# Side-chain swaps in an antibody Fv against a heavy-metal-associated domain

The target is a bacterial heavy-metal-associated domain-containing protein.

Target sequence: MTVDIKSKSIMCSGCAQTITKALMGVIGVKSVSVDVPKKTVTVDFDERTTSELVLRTVMIGAGYPPDA

Starting Fv, with heavy chain (HC) and light chain (LC) each numbered sequentially: VH: EVQLVESGGGLIQPGGSLRLSCAASGLTYDLDFMSWVRQAPGKGLEWVSVLSFVGRPNYAGSVKGRFTISRDNSKNTLYLQMNSLRAEDTAVYYCARLDLRTLPAVWGQGTTVTVSS VL: DIQMTQSPSSLSASVGDRVTITCRASQSIREALNWYQQKPGKAPKLLIYAASKLKSGVPSRFSGSGSGTDFTLTISSLQPEDFATYYCQQLMYYMKLTFGPGTKVDIK

In silico complex, binder last:
């Protein structure tokens, strides 16, 4: 399953690295890509193991709260 | 399996300070949020503070500027430094942990803070 | 800040009754809602997470539903051990973990 999560807090490649590291630590996440200009994180994950709620929560905890 | 034990509560006069501790055991995952939740006698649950797995804190408006949440990962211990205590801070203080792998919250048994002149 | 409300504030019911408790958020929290049971002198106990998911070991008479702003906890057949206060908690912004005011359930 693939989701796009937007966050206005994504400002630079350092943000992308921090977000990627945090999300790749979630069991069930297959891949993460961050589009800094679009402020969008794309996550491919196993929905039987994790959820969008967990992914959004990880982004919050890392300091990059998703847009509503 | 994860167990949380709070300590450091007691009786203190208004304007005083206390530091609460929450010792965690059985931790097997590091993506978590640790929080303090309080309950005044006969009242509901009130969120106080939270600390993310990267050390970013937040506070309820009623305690912001007076309370400081912190964590020592080497000791698996969460702290709440409470300064400028007021009578309305009287409550049982719970430590709670949300493991982002599984989402169920784990709670300690609480420690009592009484602020009275 | 997200305001959480619960209805009713208290209720009395008989063993075997179906009990429904509602929780409302001032803005959408998607499915980021937990339900807790608390008995006097005890720490809260998680019943339902992610609005509708039953925690392991919780009896199946407990169920949760809803998304967005309106949420419901249902006890399909009230048992004597279900005397407690029930709280909802929003987790949409895990950096603010706001609780509802609670619903006290008494047996007639």

All structures and effects on binding here come from a prediction model, so they are plausible guesses rather than measurements.

## HC F53I and LC Y93H

Combining HC F53I with LC Y93H is predicted to diminish binding sharply. In the parent, meaning the best design so far, HC Phe53 lies against target Val58, Gly61 and Ala62, while LC Tyr93 only grazes target Ile60 and Ala68. The candidate cannot be placed reliably on the target. Glycine and alanine leave a shallow surface that may suit a flat ring better than branched isoleucine.

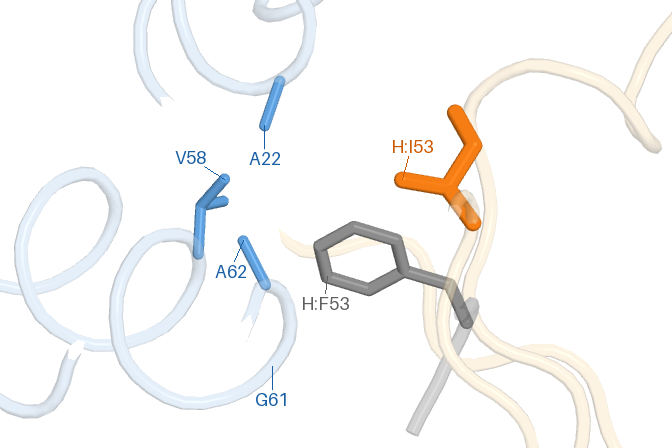
HC F53I beside target Ala22, Val58, Gly61 and Ala62, with the old side chain gray, the new one orange and the target blue. These views use one predicted model apiece and draw its polar contacts as dashes; some don't hold up in repeat predictions, and the text doesn't count them.

## LC R30Y and LC A50F

The predicted effect of LC R30Y with LC A50F is negative. LC Arg30 sits near the like charge of target Arg56, and LC Ala50 brushes target Leu53. Any relief of repulsion may be offset by the two added rings, but the candidate's position is too uncertain to tell.

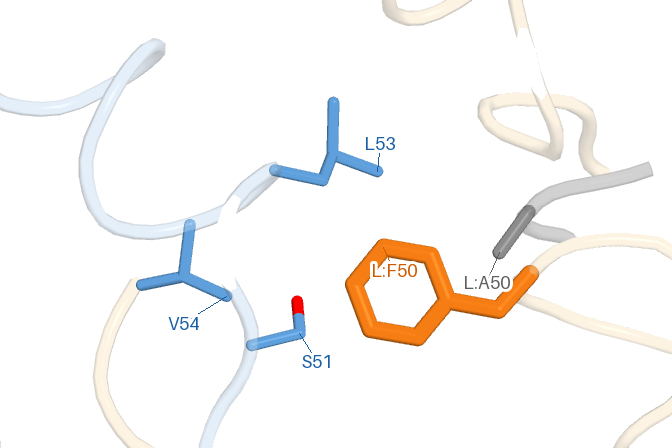
LC A50F with target Ser51, Leu53 and Val54.

## HC Y29F and LC Y94L

The candidate carrying HC Y29F and LC Y94L is expected to be a weaker binder. HC Tyr29 hydrogen-bonds to the backbone of target Gly25, and LC Tyr94 rests on target Thr57. Phenylalanine lacks the hydroxyl for that bond, and leucine offers no flat face. No dependable complex emerges, and either loss could matter.

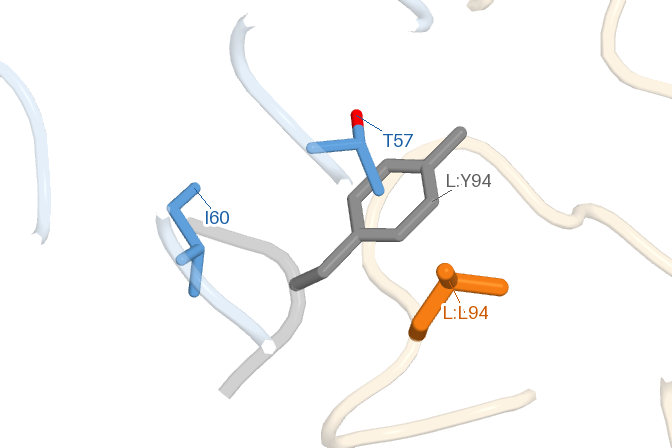
LC Y94L near target Thr57 and Ile60.

## HC P57I and LC R30Y

Pairing HC P57I with LC R30Y is predicted to be deleterious. HC Pro57 makes no lasting contact, but its rigid ring may shape CDR-H2, the loop bearing HC Phe53. Tyrosine again removes the positive charge near target Arg56, and again the binding geometry is unresolved, leaving the cause open.

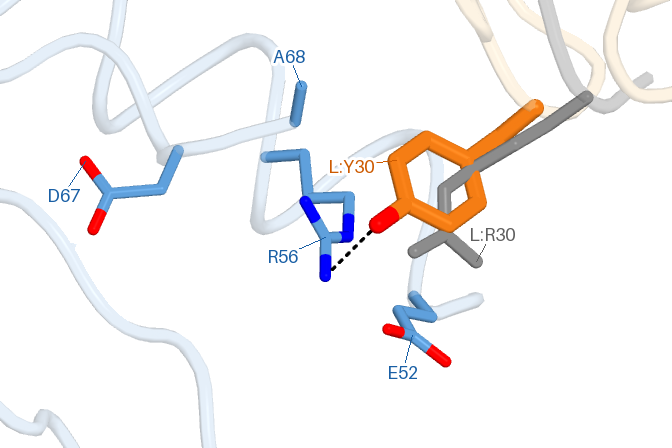
LC R30Y among target Glu52, Arg56, Asp67 and Ala68.

## LC L91F and LC M92L

Together, LC L91F and LC M92L are predicted to boost binding, and this candidate becomes the parent. In CDR-L3, Leu91 has no regular contact, whereas Phe91 just reaches target Leu53 and Thr57. LC Met92 skims target Arg56 and Ile60, whereas Leu92 settles against target Thr57 and Ile60. HC Leu103 also gains contact with target Leu53. Better nonpolar coverage of this helix face probably explains the gain, which belongs to the pair.

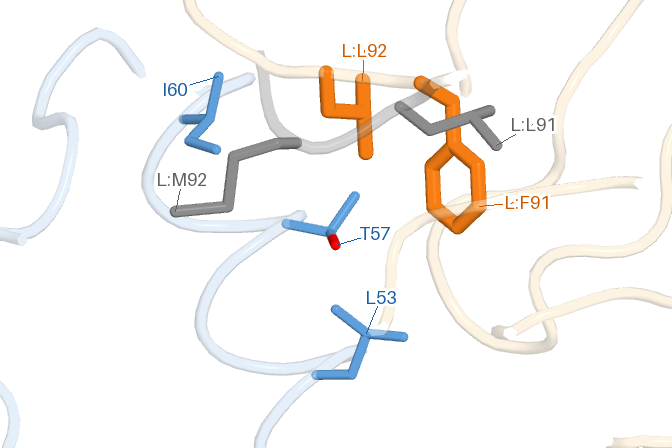
LC L91F and M92L by target Leu53, Thr57 and Ile60, with the old binder laid onto the new pose.

## HC F53Q and LC R30K

HC F53Q with LC R30K has a strongly negative predicted effect. HC Phe53 now covers target Ala22 as well as Val58, Gly61 and Ala62, and LC Arg30 leans on target Arg56. The candidate has no trustworthy placement. Since lysine preserves the charge, polar glutamine on a nonpolar patch seems the likelier cause.

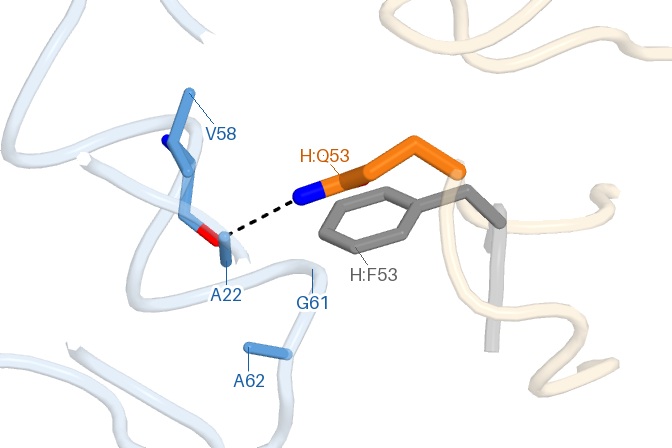
HC F53Q facing target Ala22, Val58, Gly61 and Ala62.

## HC R101G and HC P104A

With HC R101G and HC P104A, the Fv is expected to be a much stronger binder, and both swaps pass into the parent. In CDR-H3, Arg101 only brushes target Ile27 and Val54, and glycine keeps a light touch on Val54. Neither proline nor alanine at HC 104 engages the target steadily.

The gains appear in CDR-H1, where Tyr29 now meets target Ile27 and Leu31 meets target Val58. Shedding a long charged side chain and a rigid proline may let neighboring loops seat more closely, though the two contributions cannot be separated.

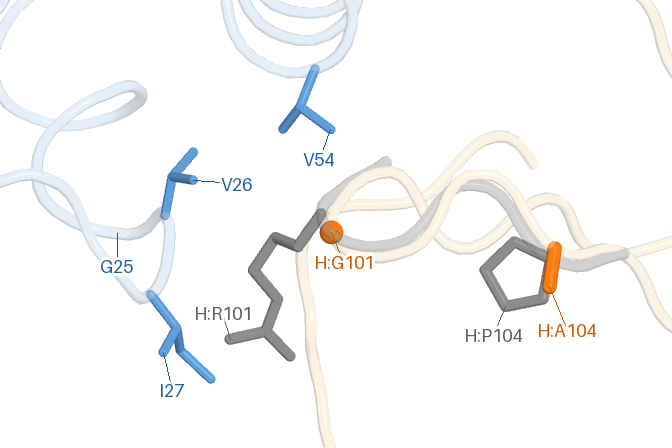
HC R101G and P104A with target Gly25, Val26, Ile27 and Val54.

## HC Y29A and LC R30E

HC Y29A plus LC R30E is predicted to diminish binding. LC Glu30 turns the like-charge pairing with target Arg56 into a salt bridge. HC Ala29, however, gives up both the hydrogen bond to target Gly25 and the contact with Ile27. The tyrosine appears to be worth more than the bridge, perhaps because water competes well for charged groups.

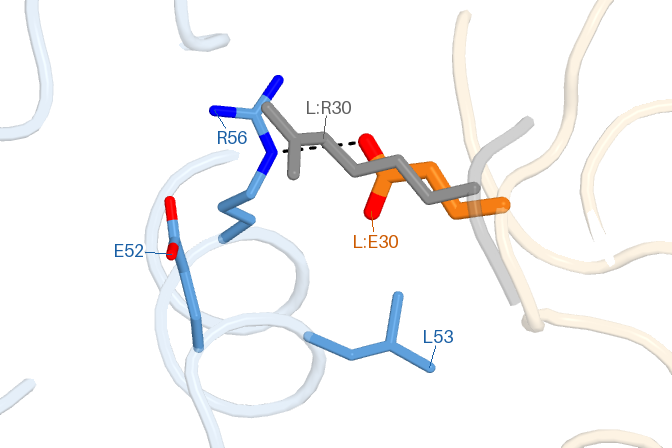
LC R30E beside target Glu52, Leu53 and Arg56.

## HC L100N and LC F91L

Introducing HC L100N with the reversion LC F91L is predicted to be highly deleterious. HC Leu100 presses on target Thr57 and Val58, while the similarly sized but polar asparagine merely grazes Val54. LC Leu91 loses the ring's faint contact with target Thr57, although LC Leu92 picks that residue up. The bond from HC Tyr29 to target Gly25 and the contact of HC Phe53 with target Ala22 also disappear, suggesting a wider shift.

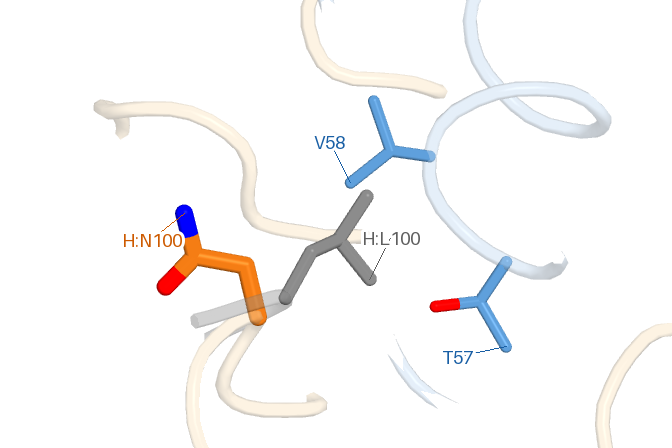
HC L100N next to target Thr57 and Val58.

## HC F53W and HC R56Y

Swapping in HC F53W and HC R56Y is expected to give a much weaker binder. Tryptophan keeps target Val58, Gly61 and Ala62 but not Ala22, and tyrosine lies on target Gly63 as arginine does. Farther away, HC Leu31 loses target Val26 and HC Leu103 loses target Thr57. The new rings may prop the surfaces apart.

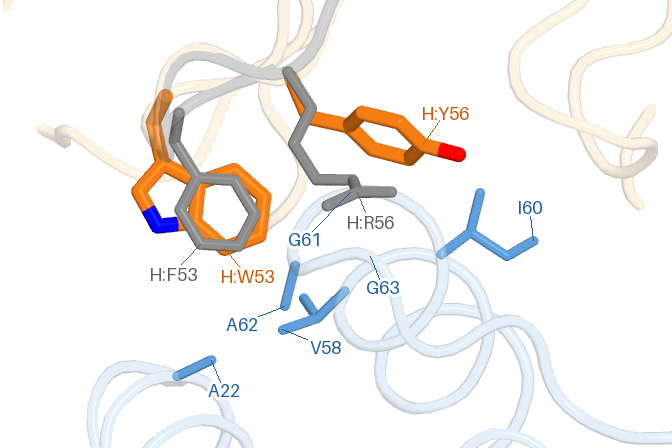
HC F53W and R56Y with target Ala22, Val58 and Ile60 through Gly63.

## HC A104P and LC K96S

For HC A104P with LC K96S, the predicted effect is negative. Neither position holds a contact before or after. Yet HC Leu31 leaves target Val58 and HC Leu103 leaves target Leu53 and Thr57, which LC Phe91 and LC Leu92 respectively take up. This fits an indirect role for HC Ala104 in seating the heavy chain, although the LC swap may share responsibility.

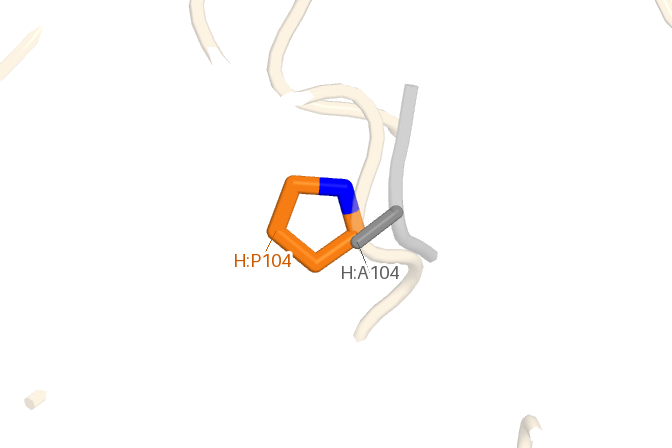
HC A104P, with no target residue near enough to draw.

## HC L31F and HC G101I

HC L31F and HC G101I together are predicted to diminish binding greatly. HC Phe31 keeps target Gly25 and Val58 but trades Val26 for Ala22, while HC Ile101 takes over Val26. HC Phe33 moves from target Thr57 to Ile60, and the HC Leu100 backbone gains a hydrogen bond to target Thr57. Meanwhile HC Tyr29 loses target Ile27 and HC Phe53 loses target Val58. The added bulk seems to make new contacts at the expense of better ones.

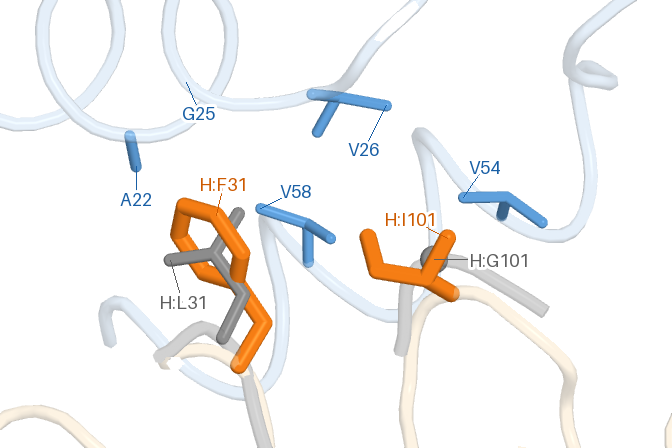
HC L31F and G101I among target Ala22, Gly25, Val26, Val54 and Val58.

## HC S52G and HC F53L

The combination of HC S52G and HC F53L has a large negative predicted effect, with no well-defined complex. HC Ser52 touches target Gly61 and hydrogen-bonds to its backbone. Glycine removes the hydroxyl, and leucine removes the adjacent ring, so CDR-H2 plausibly loses both polar and shape complementarity.

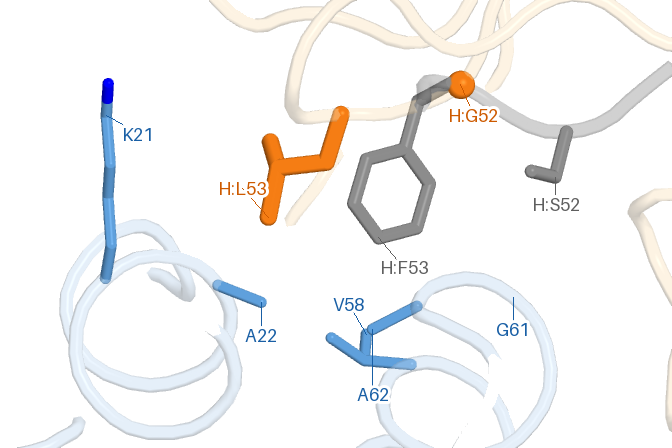
HC S52G and F53L near target Lys21, Ala22, Val58, Gly61 and Ala62.

## HC L31Y and HC S52Y

A candidate with HC L31Y and HC S52Y is expected to be a far weaker binder. HC Leu31 fits against target Gly25, Val26 and Val58, and HC Ser52 lies close to target Gly61. There may be no room for tyrosine at these sites, though no reliable geometry is available to confirm crowding.

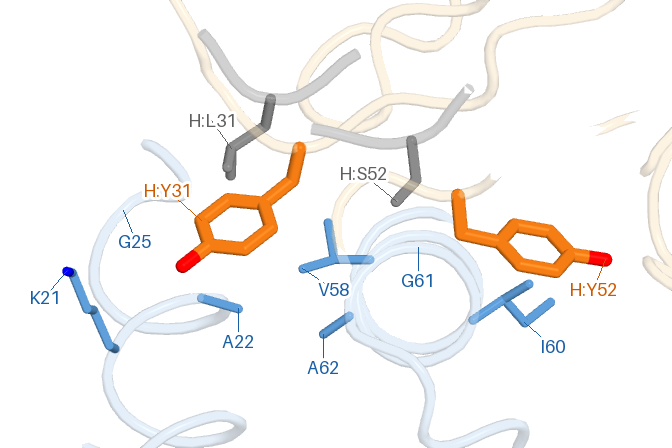
HC L31Y and S52Y with target residues including Ala22, Gly25, Val58 and Gly61.

## HC F33Q and LC A32Y

HC F33Q alongside LC A32Y is predicted to be severely deleterious. HC Phe33 covers target Thr57 and Gly61, and glutamine holds neither. LC Tyr32 reaches target Ile60, where alanine only skims Leu53, but HC Tyr29 loses target Gly25 and Ile27, and HC Leu31 loses target Val58. The new LC contact apparently cannot repay the loosening of CDR-H1.

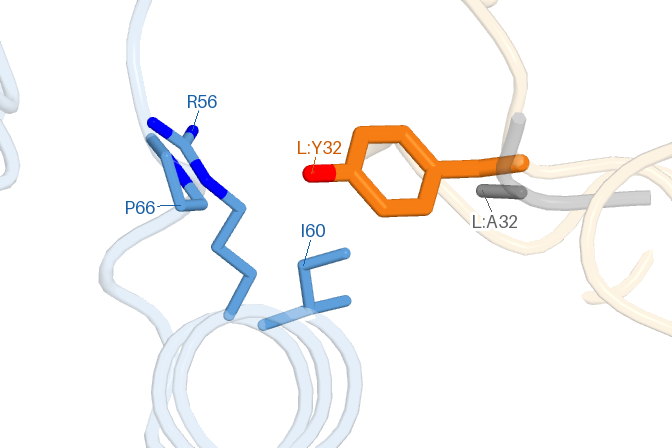
LC A32Y by target Arg56, Ile60 and Pro66, with the old binder laid onto the new pose.

## HC F53Y and HC L100V

The swaps HC F53Y and HC L100V are predicted to diminish binding substantially. HC Tyr53 loses target Ala22 but adds hydrogen bonds to the backbone of Val58 and Ala62, and HC Val100 retains target Thr57 and Val58. Elsewhere, HC Tyr29 parts from target Ile27, and HC Leu31 from target Gly25 and Val26. Accommodating the hydroxyl or the shorter valine may pull CDR-H1 out of position.

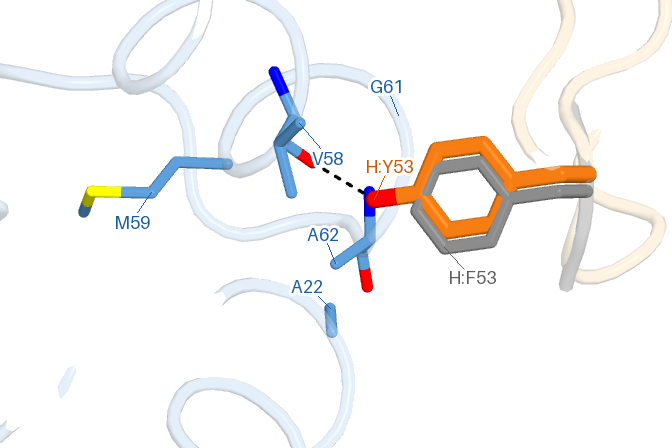
HC F53Y against target Ala22, Val58, Met59, Gly61 and Ala62.

## HC L100N and LC E31I

When HC L100N accompanies LC E31I, the predicted effect is strongly negative, and the Fv finds no clear placement. LC Glu31 has only a glancing contact with target Leu53, whereas HC Leu100 sits on target Thr57 and Val58. Both candidates containing HC Asn100 fare poorly, which suggests that this site needs a nonpolar side chain.

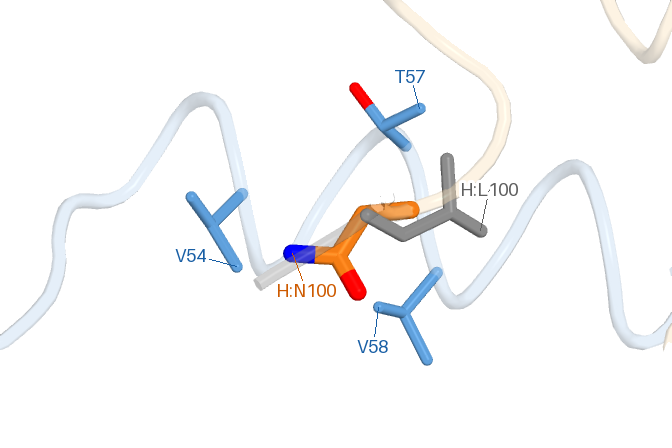
HC L100N by target Val54, Thr57 and Val58, with the candidate laid onto the parent's pose.

## HC F53R and LC M95H

HC F53R with LC M95H is expected to yield a much weaker binder. Arginine brings a charge to the nonpolar patch under HC Phe53, and histidine replaces a methionine lying on target Ile60. Both swaps could erode hydrophobic contact, but the resulting arrangement is uncertain.

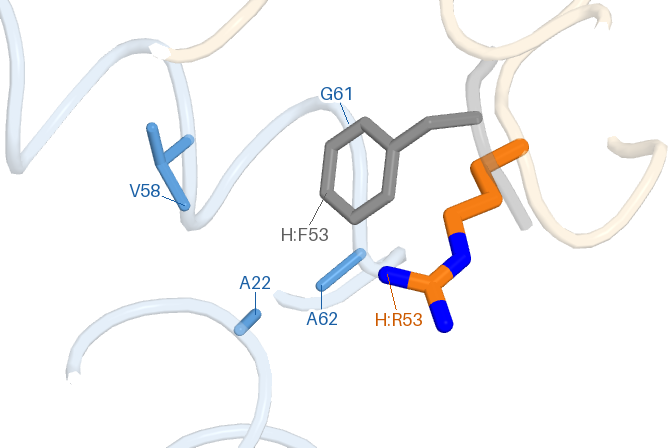
HC F53R with target Ala22, Val58, Gly61 and Ala62.

## The design with HC R101G, HC P104A, LC L91F and LC M92L

The best design carries these four swaps. Its interface is confidently modelled, and it is expected to be a much stronger binder than the starting Fv.

Final sequence: VH: EVQLVESGGGLIQPGGSLRLSCAASGLTYDLDFMSWVRQAPGKGLEWVSVLSFVGRPNYAGSVKGRFTISRDNSKNTLYLQMNSLRAEDTAVYYCARLDLGTLAAVWGQGTTVTVSS VL: DIQMTQSPSSLSASVGDRVTITCRASQSIREALNWYQQKPGKAPKLLIYAASKLKSGVPSRFSGSGSGTDFTLTISSLQPEDFATYYCQQFLYYMKLTFGPGTKVDIK

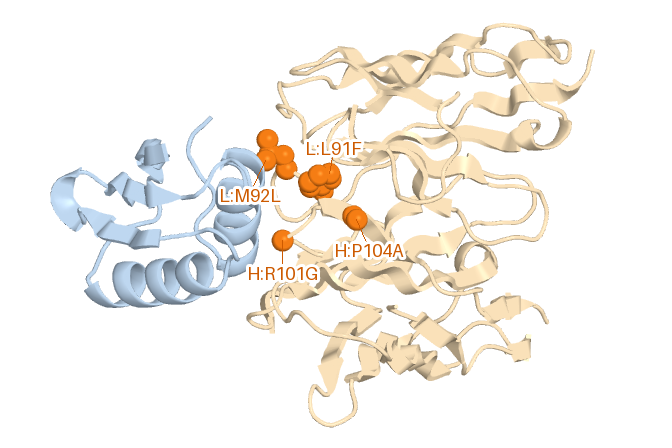
The whole complex, with the target pale blue, the binder pale orange and side chains that differ from the start as orange spheres.

## What this target wants

The predictions favor close nonpolar coverage of the target helix from Leu53 to Ala62 and the neighboring patch from Ala22 to Ile27. HC Phe33 and Phe53 supply flat rings around target Gly61. HC Leu31, Leu100 and Leu103 supply aliphatic contacts, and LC Leu92 and Met95 cover target Ile60. Hydroxyl-bearing HC Tyr29 and Ser52 bond to the target backbone at Gly25 and Gly61. Small residues at HC 101 and 104 are favored as a pair, as is LC Phe91 with Leu92.

Because every swap comes with a partner, preferences at single positions remain inferences. The most consistent is for phenylalanine at HC 53, where every candidate with a replacement fares much worse. The predictions also disfavor polar residues at HC 33 and 100, extra bulk at HC 31, 52 and 101, and new salt bridges or hydrogen bonds gained at the cost of the CDR-H1 fit.